Engineering a nanobody against an Agathobacter response regulator

An aspartate projects from a helix of an Agathobacter response regulator, with a valine one turn before it and a lysine one turn after. This protein was the target, and the helix and its surroundings formed the site for a nanobody binder. Every structure and binding effect described here was computed, and none was measured.

Target sequence: MRVLNIEDDTFKHNDICKALSGCGIKDIEWSNNLADGWKQIKNSIDSNNPYDLIITDMYYPDEPGGREEQSGDVLIDRVIKNKITIPVILCSSVNLKYPEIYGCVYYSRERNWEADMQKLVNSLVAG

Starting nanobody: QVQLVESGGGSAQPGGSLRLSCAVSGSTSNIYLMGWFRQAPGKQRELVARILSTGDRTNYADSVKGRFTISRDNGWNTVYLQSNSLKPEDSAVYYCNVRALSESPLDEDTYWGQGTQVTVSS

This is the structural model for those sequences.
Amino acid sequence: MRVLNIEDDTFKHNDICKALSGCGIKDIEWSNNLADGWKQIKNSIDSNNPYDLIITDMYYPDEPGGREEQSGDVLIDRVIKNKITIPVILCSSVNLKYPEIYGCVYYSRERNWEADMQKLVNSLVAG
Amino acid sequence: QVQLVESGGGSAQPGGSLRLSCAVSGSTSNIYLMGWFRQAPGKQRELVARILSTGDRTNYADSVKGRFTISRDNGWNTVYLQSNSLKPEDSAVYYCNVRALSESPLDEDTYWGQGTQVTVSS
């Protein structure tokens, strides 16, 4: 399973990698901004080796080195408008409902968010 | 293939309101994102608000949250910015921005209006 995680916080990225490792997933690519993340998604499709899962935060820069924006909304909108069928999980520090995508994880160090993430990922692998 | 015309700018007193409109003409079926940006003299152009095609999702700059409201009509023919509780710091040229799917797969076209001036007296 190839996973792309779009997240600008290094600690949160590492936490997500650890949770996915608990599901036996080790092929995790990382991008910290919208432009690069979108380019990785396009390249994966163009090379006929698409990601199997996209995990996105809500807040990260539109461009490398930029100010944080609600770029997760724009990423999700692009995926849907381009009819990309890759599942998307929003992993956000705000407890959001996002019915247009595969799932949401409320990320908080005071919760077992790892179990929520692992449940969503295991459901994909099982089919 | 898309043309944008902003209107509704002008002068206001602090605490006042203006309603900006952006009329969109041409091929509108591929539009998925509309927004407003602003640029004050000597500053970089900054996002004010944007509205996405997926759901009723909107994004706002922190400096305008609670004061500004973005909306659109059902056909993507017009996007509005209701600008309340105006401050002198809101004085800028306001630009309409539209993003549409390109004919090239997974590419997009970006369109900008000519801008409309908003001036809030100090």

Residues are numbered sequentially along each chain, without an antibody numbering scheme. In the starting model the aspartate, target D77, lay against CDR2, the second of the nanobody's three binding loops. CDR1 met target V74, R78 and K81, and CDR3 reached across to target K42. A script chose the changes, making each variant from the best design so far, called the incumbent.

The first variant combined G55F and N59S in CDR2. Binder G55 had only grazed target E100, while N59 lay against target Q70 and hydrogen-bonded to D73. The variant's predicted affinity for the target decreased sharply, and it could not be placed with confidence. Serine may have been too short to reach D73, or phenylalanine too bulky for the loop, but the effects could not be separated.

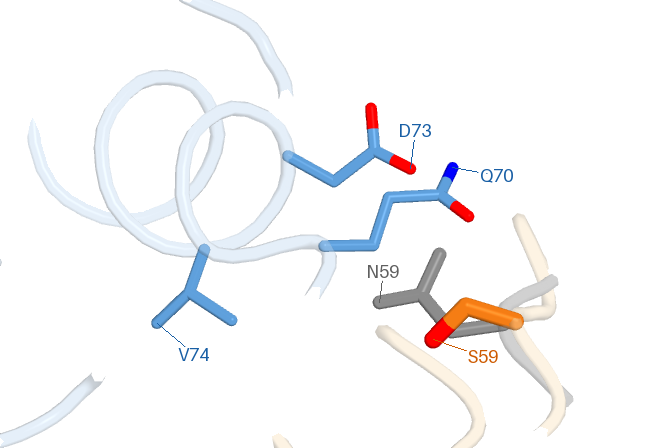
N59S near target Q70, D73 and V74, with the old side chain in gray, the new one in orange and target residues in blue. These views use one predicted model apiece and draw its polar contacts as dashes; the text goes by what most predictions agree on, which may be fewer bonds.

R50E changed a CDR2 arginine that formed a salt bridge with target D62 and rested on V74. When it was introduced, the computed verdict for binding was severe impairment. No reliable complex emerged. Reversing the charge probably replaced attraction to D62 with repulsion.

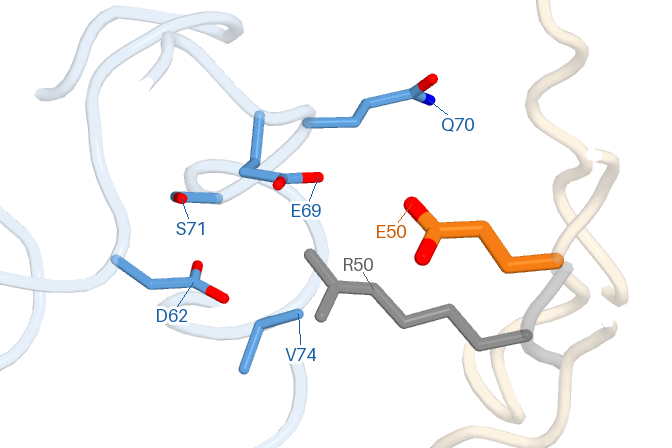
R50E with target D62, E69 and V74.

L52R and N59T came together in CDR2. Binder L52 had nestled against target D73, V74 and D77, and N59 had hydrogen-bonded to D73. Compared with the incumbent, the variant was predicted to bind far worse, and its position was uncertain. Despite the nearby acids, arginine may have fitted poorly where a compact nonpolar group had sat, although threonine could equally have cost the hydrogen bond.

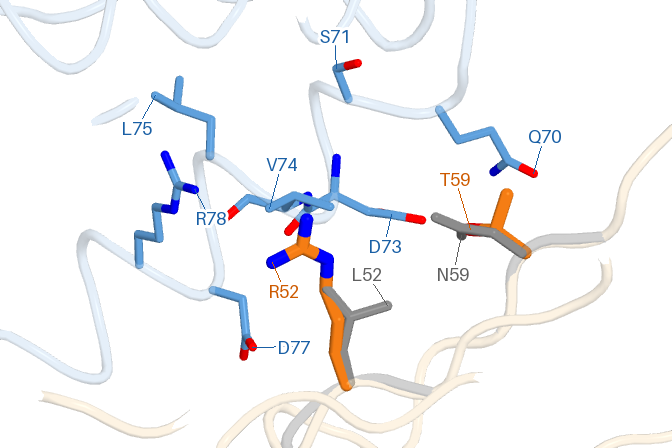
L52R and N59T laid onto the incumbent's pose, beside target Q70, D73, V74 and D77.

T54S removed a methyl group from CDR2. The threonine had hydrogen-bonded to target D77 through both backbone and side chain, and touched I80 and E100. Modelled affinity fell steeply, leaving no dependable pose. Because serine keeps a hydroxyl, the result suggested that threonine's branched shape or nonpolar contact mattered here.

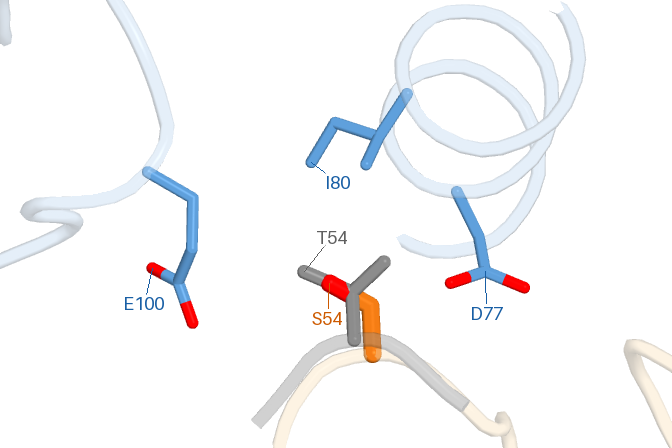
T54S among target D77, I80 and E100.

The next variant paired L52N with L106D. Binder L52 had covered target D73, V74 and D77, while L106 in CDR3 leaned on target K42, I45, N82 and I84. With these changes, the predicted verdict was a large impairment, and no bound arrangement could be trusted. Each put a polar group against partly nonpolar surface, where shedding water is costly, so either might have been responsible.

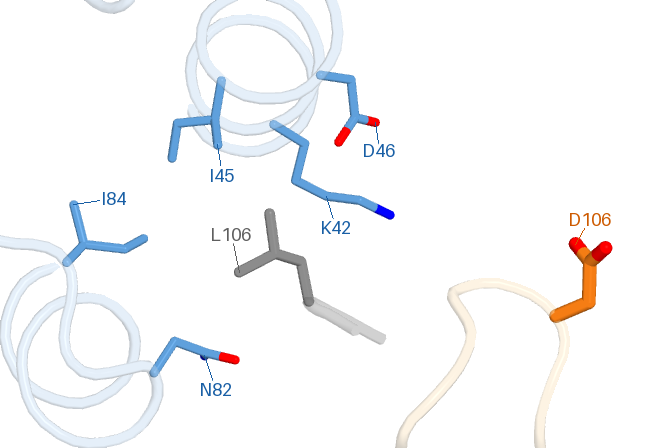
L106D superimposed on the incumbent's pose, with target K42, I45, N82 and I84.

D107E lengthened a CDR3 acid that formed a salt bridge with target K42. Set against the incumbent, the variant's computed binding was judged better. Glutamate made the same salt bridge, so the contacts alone did not explain the gain, though its extra methylene may have allowed a more relaxed approach to the lysine. D107E was carried forward in the new incumbent.

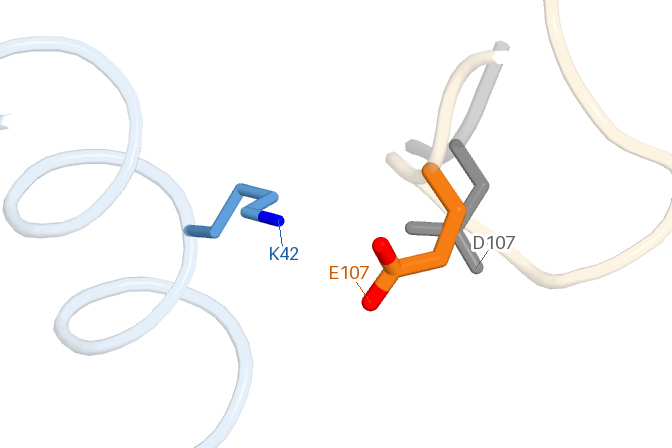
D107E beside target K42.

S29E and L33R both altered CDR1, where S29 had brushed target K81 and L33 had rested on target V74. The variant's expected affinity decreased greatly, and the model found no convincing placement. A charged group against valine was a plausible cause, but a contribution from S29E could not be excluded.

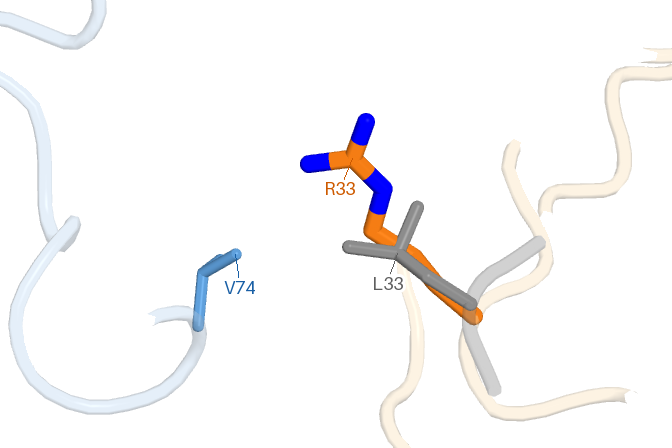
L33R next to target V74.

I31Y in CDR1 was combined with L101H in CDR3. Binder I31 had made only glancing contact with target K81, whereas L101 lay against that lysine. Once both were introduced, the verdict for modelled binding was strong impairment, with no settled pose. Lysine's hydrocarbon stem can suit aliphatic neighbours, and either rigid ring may have fitted it less well.

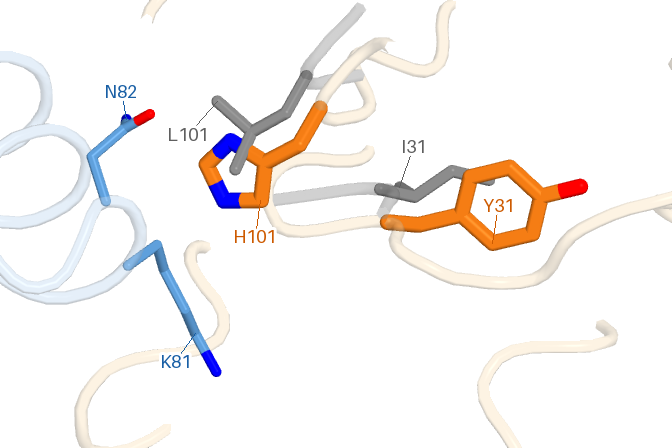
L101H and I31Y around target K81 and N82.

R50G removed the binder side chain that paired with target D62 and touched V74. Against the incumbent, predicted binding was judged far worse, and the complex was poorly defined. Glycine brings no repelling charge, so this result and R50E together suggested that the arginine's own contacts were valuable, although added flexibility might also have hurt.

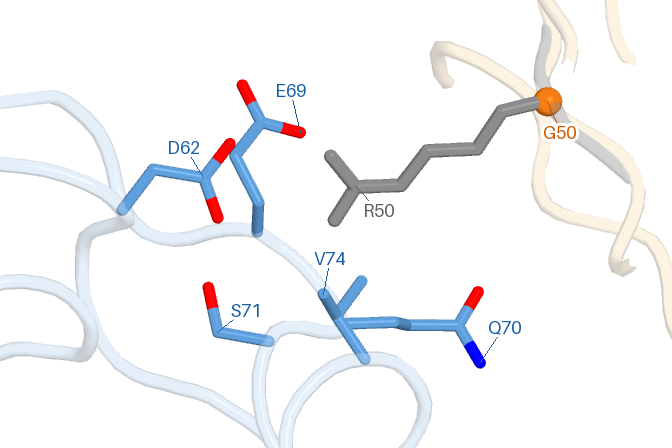
R50G laid onto the incumbent's pose, near target D62, E69 and V74.

Y32D replaced a CDR1 tyrosine that, in the incumbent, lay across target D77, R78 and K81 and hydrogen-bonded to R78. Computed affinity dropped sharply, and no new contacts could be assigned. An acid might seem suited to the two basic residues, but aspartate lacks the ring's broad surface and may have been repelled by D77.

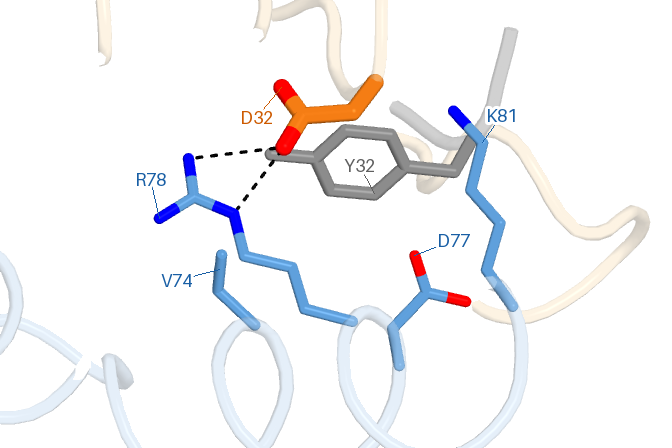
Y32D with target V74, D77, R78 and K81.

R57T shortened a CDR2 residue that lay against target Y98, hydrogen-bonded to it and formed a salt bridge with E100. With threonine in place, the predicted verdict was major impairment. The model gave no trustworthy pose. A short, neutral side chain could probably replace neither arginine's reach along the tyrosine nor its charge.

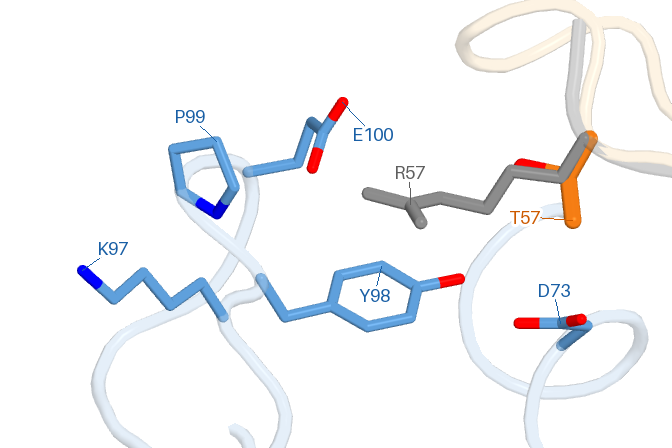
R57T overlaid on the incumbent's pose, beside target Y98, P99 and E100.

L106S changed the CDR3 leucine that touched target K42, I45, N82 and I84, and whose backbone in the incumbent hydrogen-bonded to target W38. In the comparison, the variant's modelled binding was judged much worse, and its placement was unresolved. This single change suggested that the patch around the target's isoleucines needed more nonpolar bulk than serine offered.

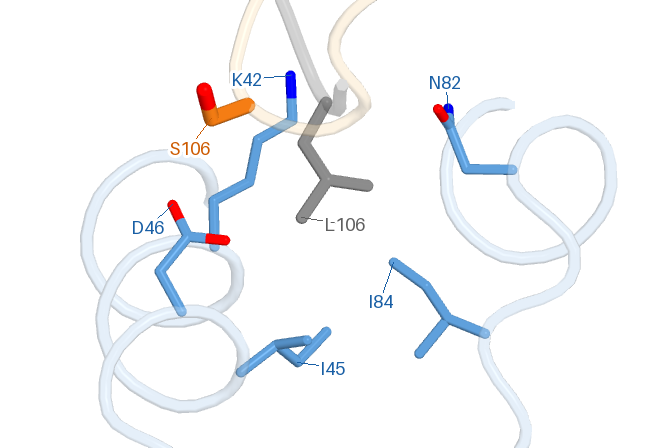
L106S facing target K42, I45, N82 and I84.

G55Y and R57Y put two aromatic rings into CDR2. Binder G55 had scarcely reached target E100, while R57 engaged both Y98 and E100. The variant's predicted affinity decreased by a wide margin, and no clear binding mode remained. Loss of the salt bridge, crowding at the former glycine, or both could have accounted for this.

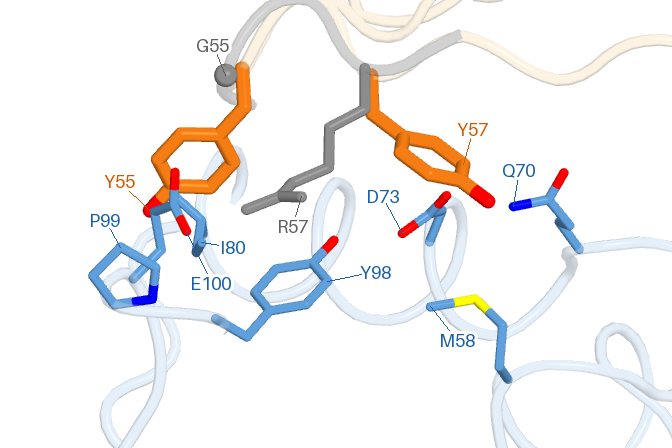
R57Y and G55Y laid onto the incumbent's pose, with target D73, I80, Y98 and E100.

Y32E returned to the binder tyrosine spanning target D77, R78 and K81. When glutamate was introduced, the computed verdict was severe impairment, without a reliable pose. Acids of both lengths had now fared badly, which pointed to loss of the ring or an unwelcome negative charge more than to inadequate reach.

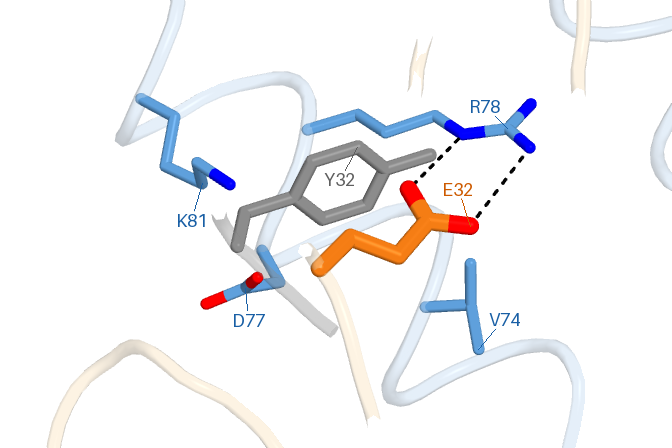
Y32E beside target V74, D77, R78 and K81.

T54I changed the CDR2 threonine that hydrogen-bonded to target D77 and lay against D77, I80 and E100. Weighed against the incumbent, its predicted binding was judged better. Isoleucine gave up the side-chain hydrogen bond but kept the backbone one and the same packing partners. Elsewhere, binder E107 settled against target K42.

Threonine and isoleucine both branch at the beta carbon, and serine does not. Taken with T54S, the result implied that branched, nonpolar bulk beside target I80 was worth more than a hydroxyl. T54I joined D107E in the incumbent.

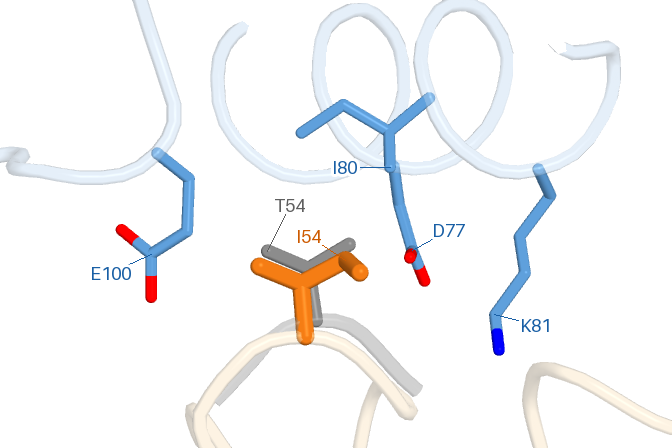
T54I among target D77, I80, K81 and E100.

R57Y was then made alone, replacing the binder arginine that hydrogen-bonded to target Y98, lay against it and paired with E100. Modelled affinity decreased greatly. The tyrosine touched both target residues and hydrogen-bonded to E100, but the salt bridge and the hydrogen bond to Y98 were gone, and binder L52 lost contact with target V74. As with R57T, a neutral residue seemed a poor substitute for arginine, even when it made plausible contacts.

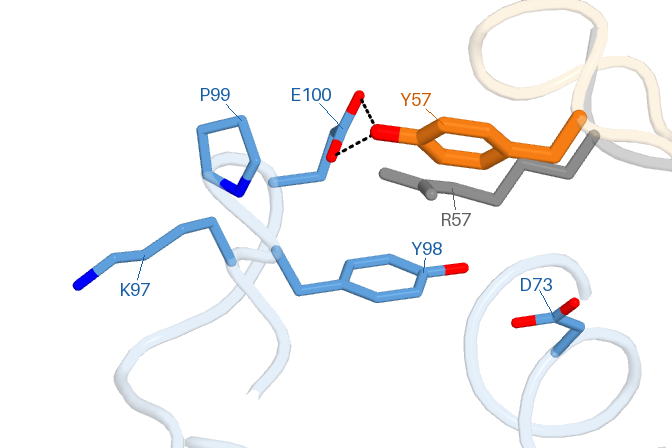
R57Y near target D73, Y98 and E100.

R99E and L106I were combined in CDR3. Binder R99 had sat close to the like charge of target R78, while L106 touched target K42, I45, N82 and I84 and made a backbone hydrogen bond to W38. With both introduced, the predicted verdict for binding was improvement, and both were carried forward.

Binder E99 formed a salt bridge with target R78. Binder I106 lay against target W38, K42 and I84, without the backbone bond or the contacts with I45 and N82. Nearby, binder E108 left target R78 for a salt bridge with K42 and a hydrogen bond to W38, and binder E107 stopped packing against K42 while keeping its salt bridge. Turning repulsion into attraction was a likely explanation, but neither change was tested alone, so the gain belonged to the pair.

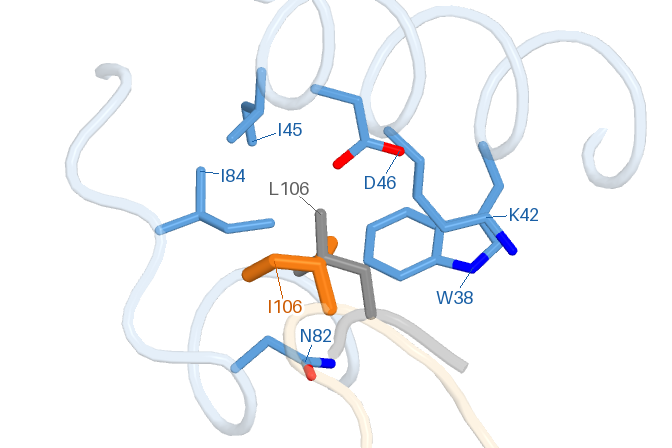
L106I with target W38, K42, I45 and I84.

R50Y and R57S replaced two CDR2 arginines. Binder R50 had paired with target D62 and touched V74, and R57 had paired with target E100 and touched Y98. Compared with the incumbent, the variant's computed binding was judged far worse, and no credible complex was found. Removing both positive charges probably cost the salt bridges, consistent with the earlier changes at each position.

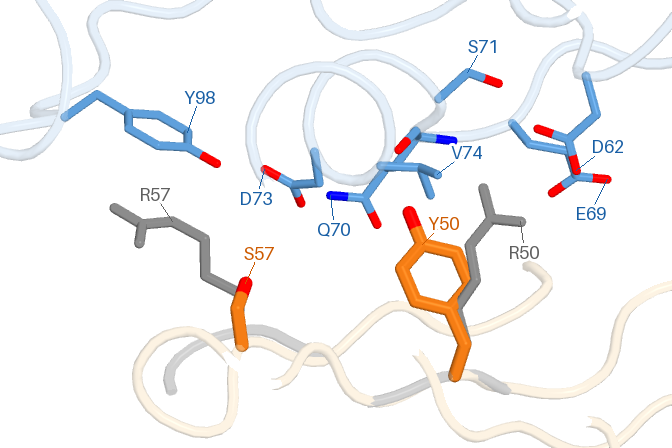
R50Y and R57S superimposed on the incumbent's pose, near target D62, D73, V74 and Y98.

The best design overall carried T54I, R99E, L106I and D107E. It was predicted to bind far better than the starting nanobody, and its interface was modelled with confidence.

Final nanobody: QVQLVESGGGSAQPGGSLRLSCAVSGSTSNIYLMGWFRQAPGKQRELVARILSIGDRTNYADSVKGRFTISRDNGWNTVYLQSNSLKPEDSAVYYCNVEALSESPIEEDTYWGQGTQVTVSS

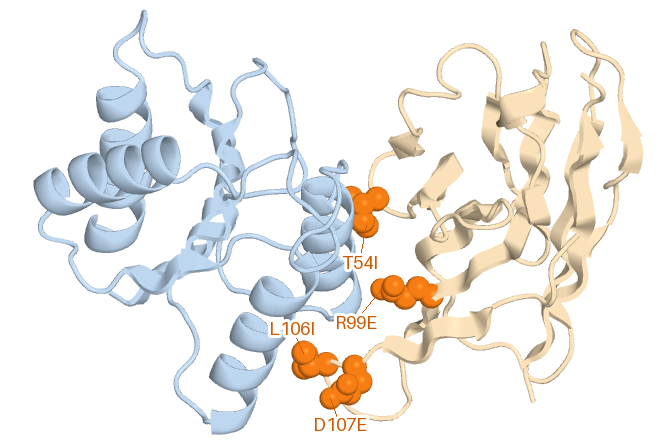
The whole final complex, with the target in pale blue, the binder in pale orange and the side chains that differ from the start as orange spheres.

For this target, the predictions favored a binder that covered the helix around target D77 with largely nonpolar side chains. Binder position 54 did best with branched isoleucine beside target I80, its backbone still bonded to D77, and position 32 preferred tyrosine to either acid. The binder's leucines at 33, 52 and 101, against target V74 or K81, and its N59, bonded to target D73, appeared worth keeping, although they were changed only in pairs. Binder position 106 suited leucine or isoleucine against target I84.

Around that core, the predictions favored complementary charges: arginines at binder 50 and 57 for target D62 and E100, glutamate at 107 for target K42 and, on the evidence of a paired change, glutamate at 99 for target R78. They argued against replacing either arginine with a neutral or acidic residue of the kinds tried, shrinking binder 54 or 106 to serine, and trading a well-packed side chain for a charged one merely because an opposite charge lay nearby.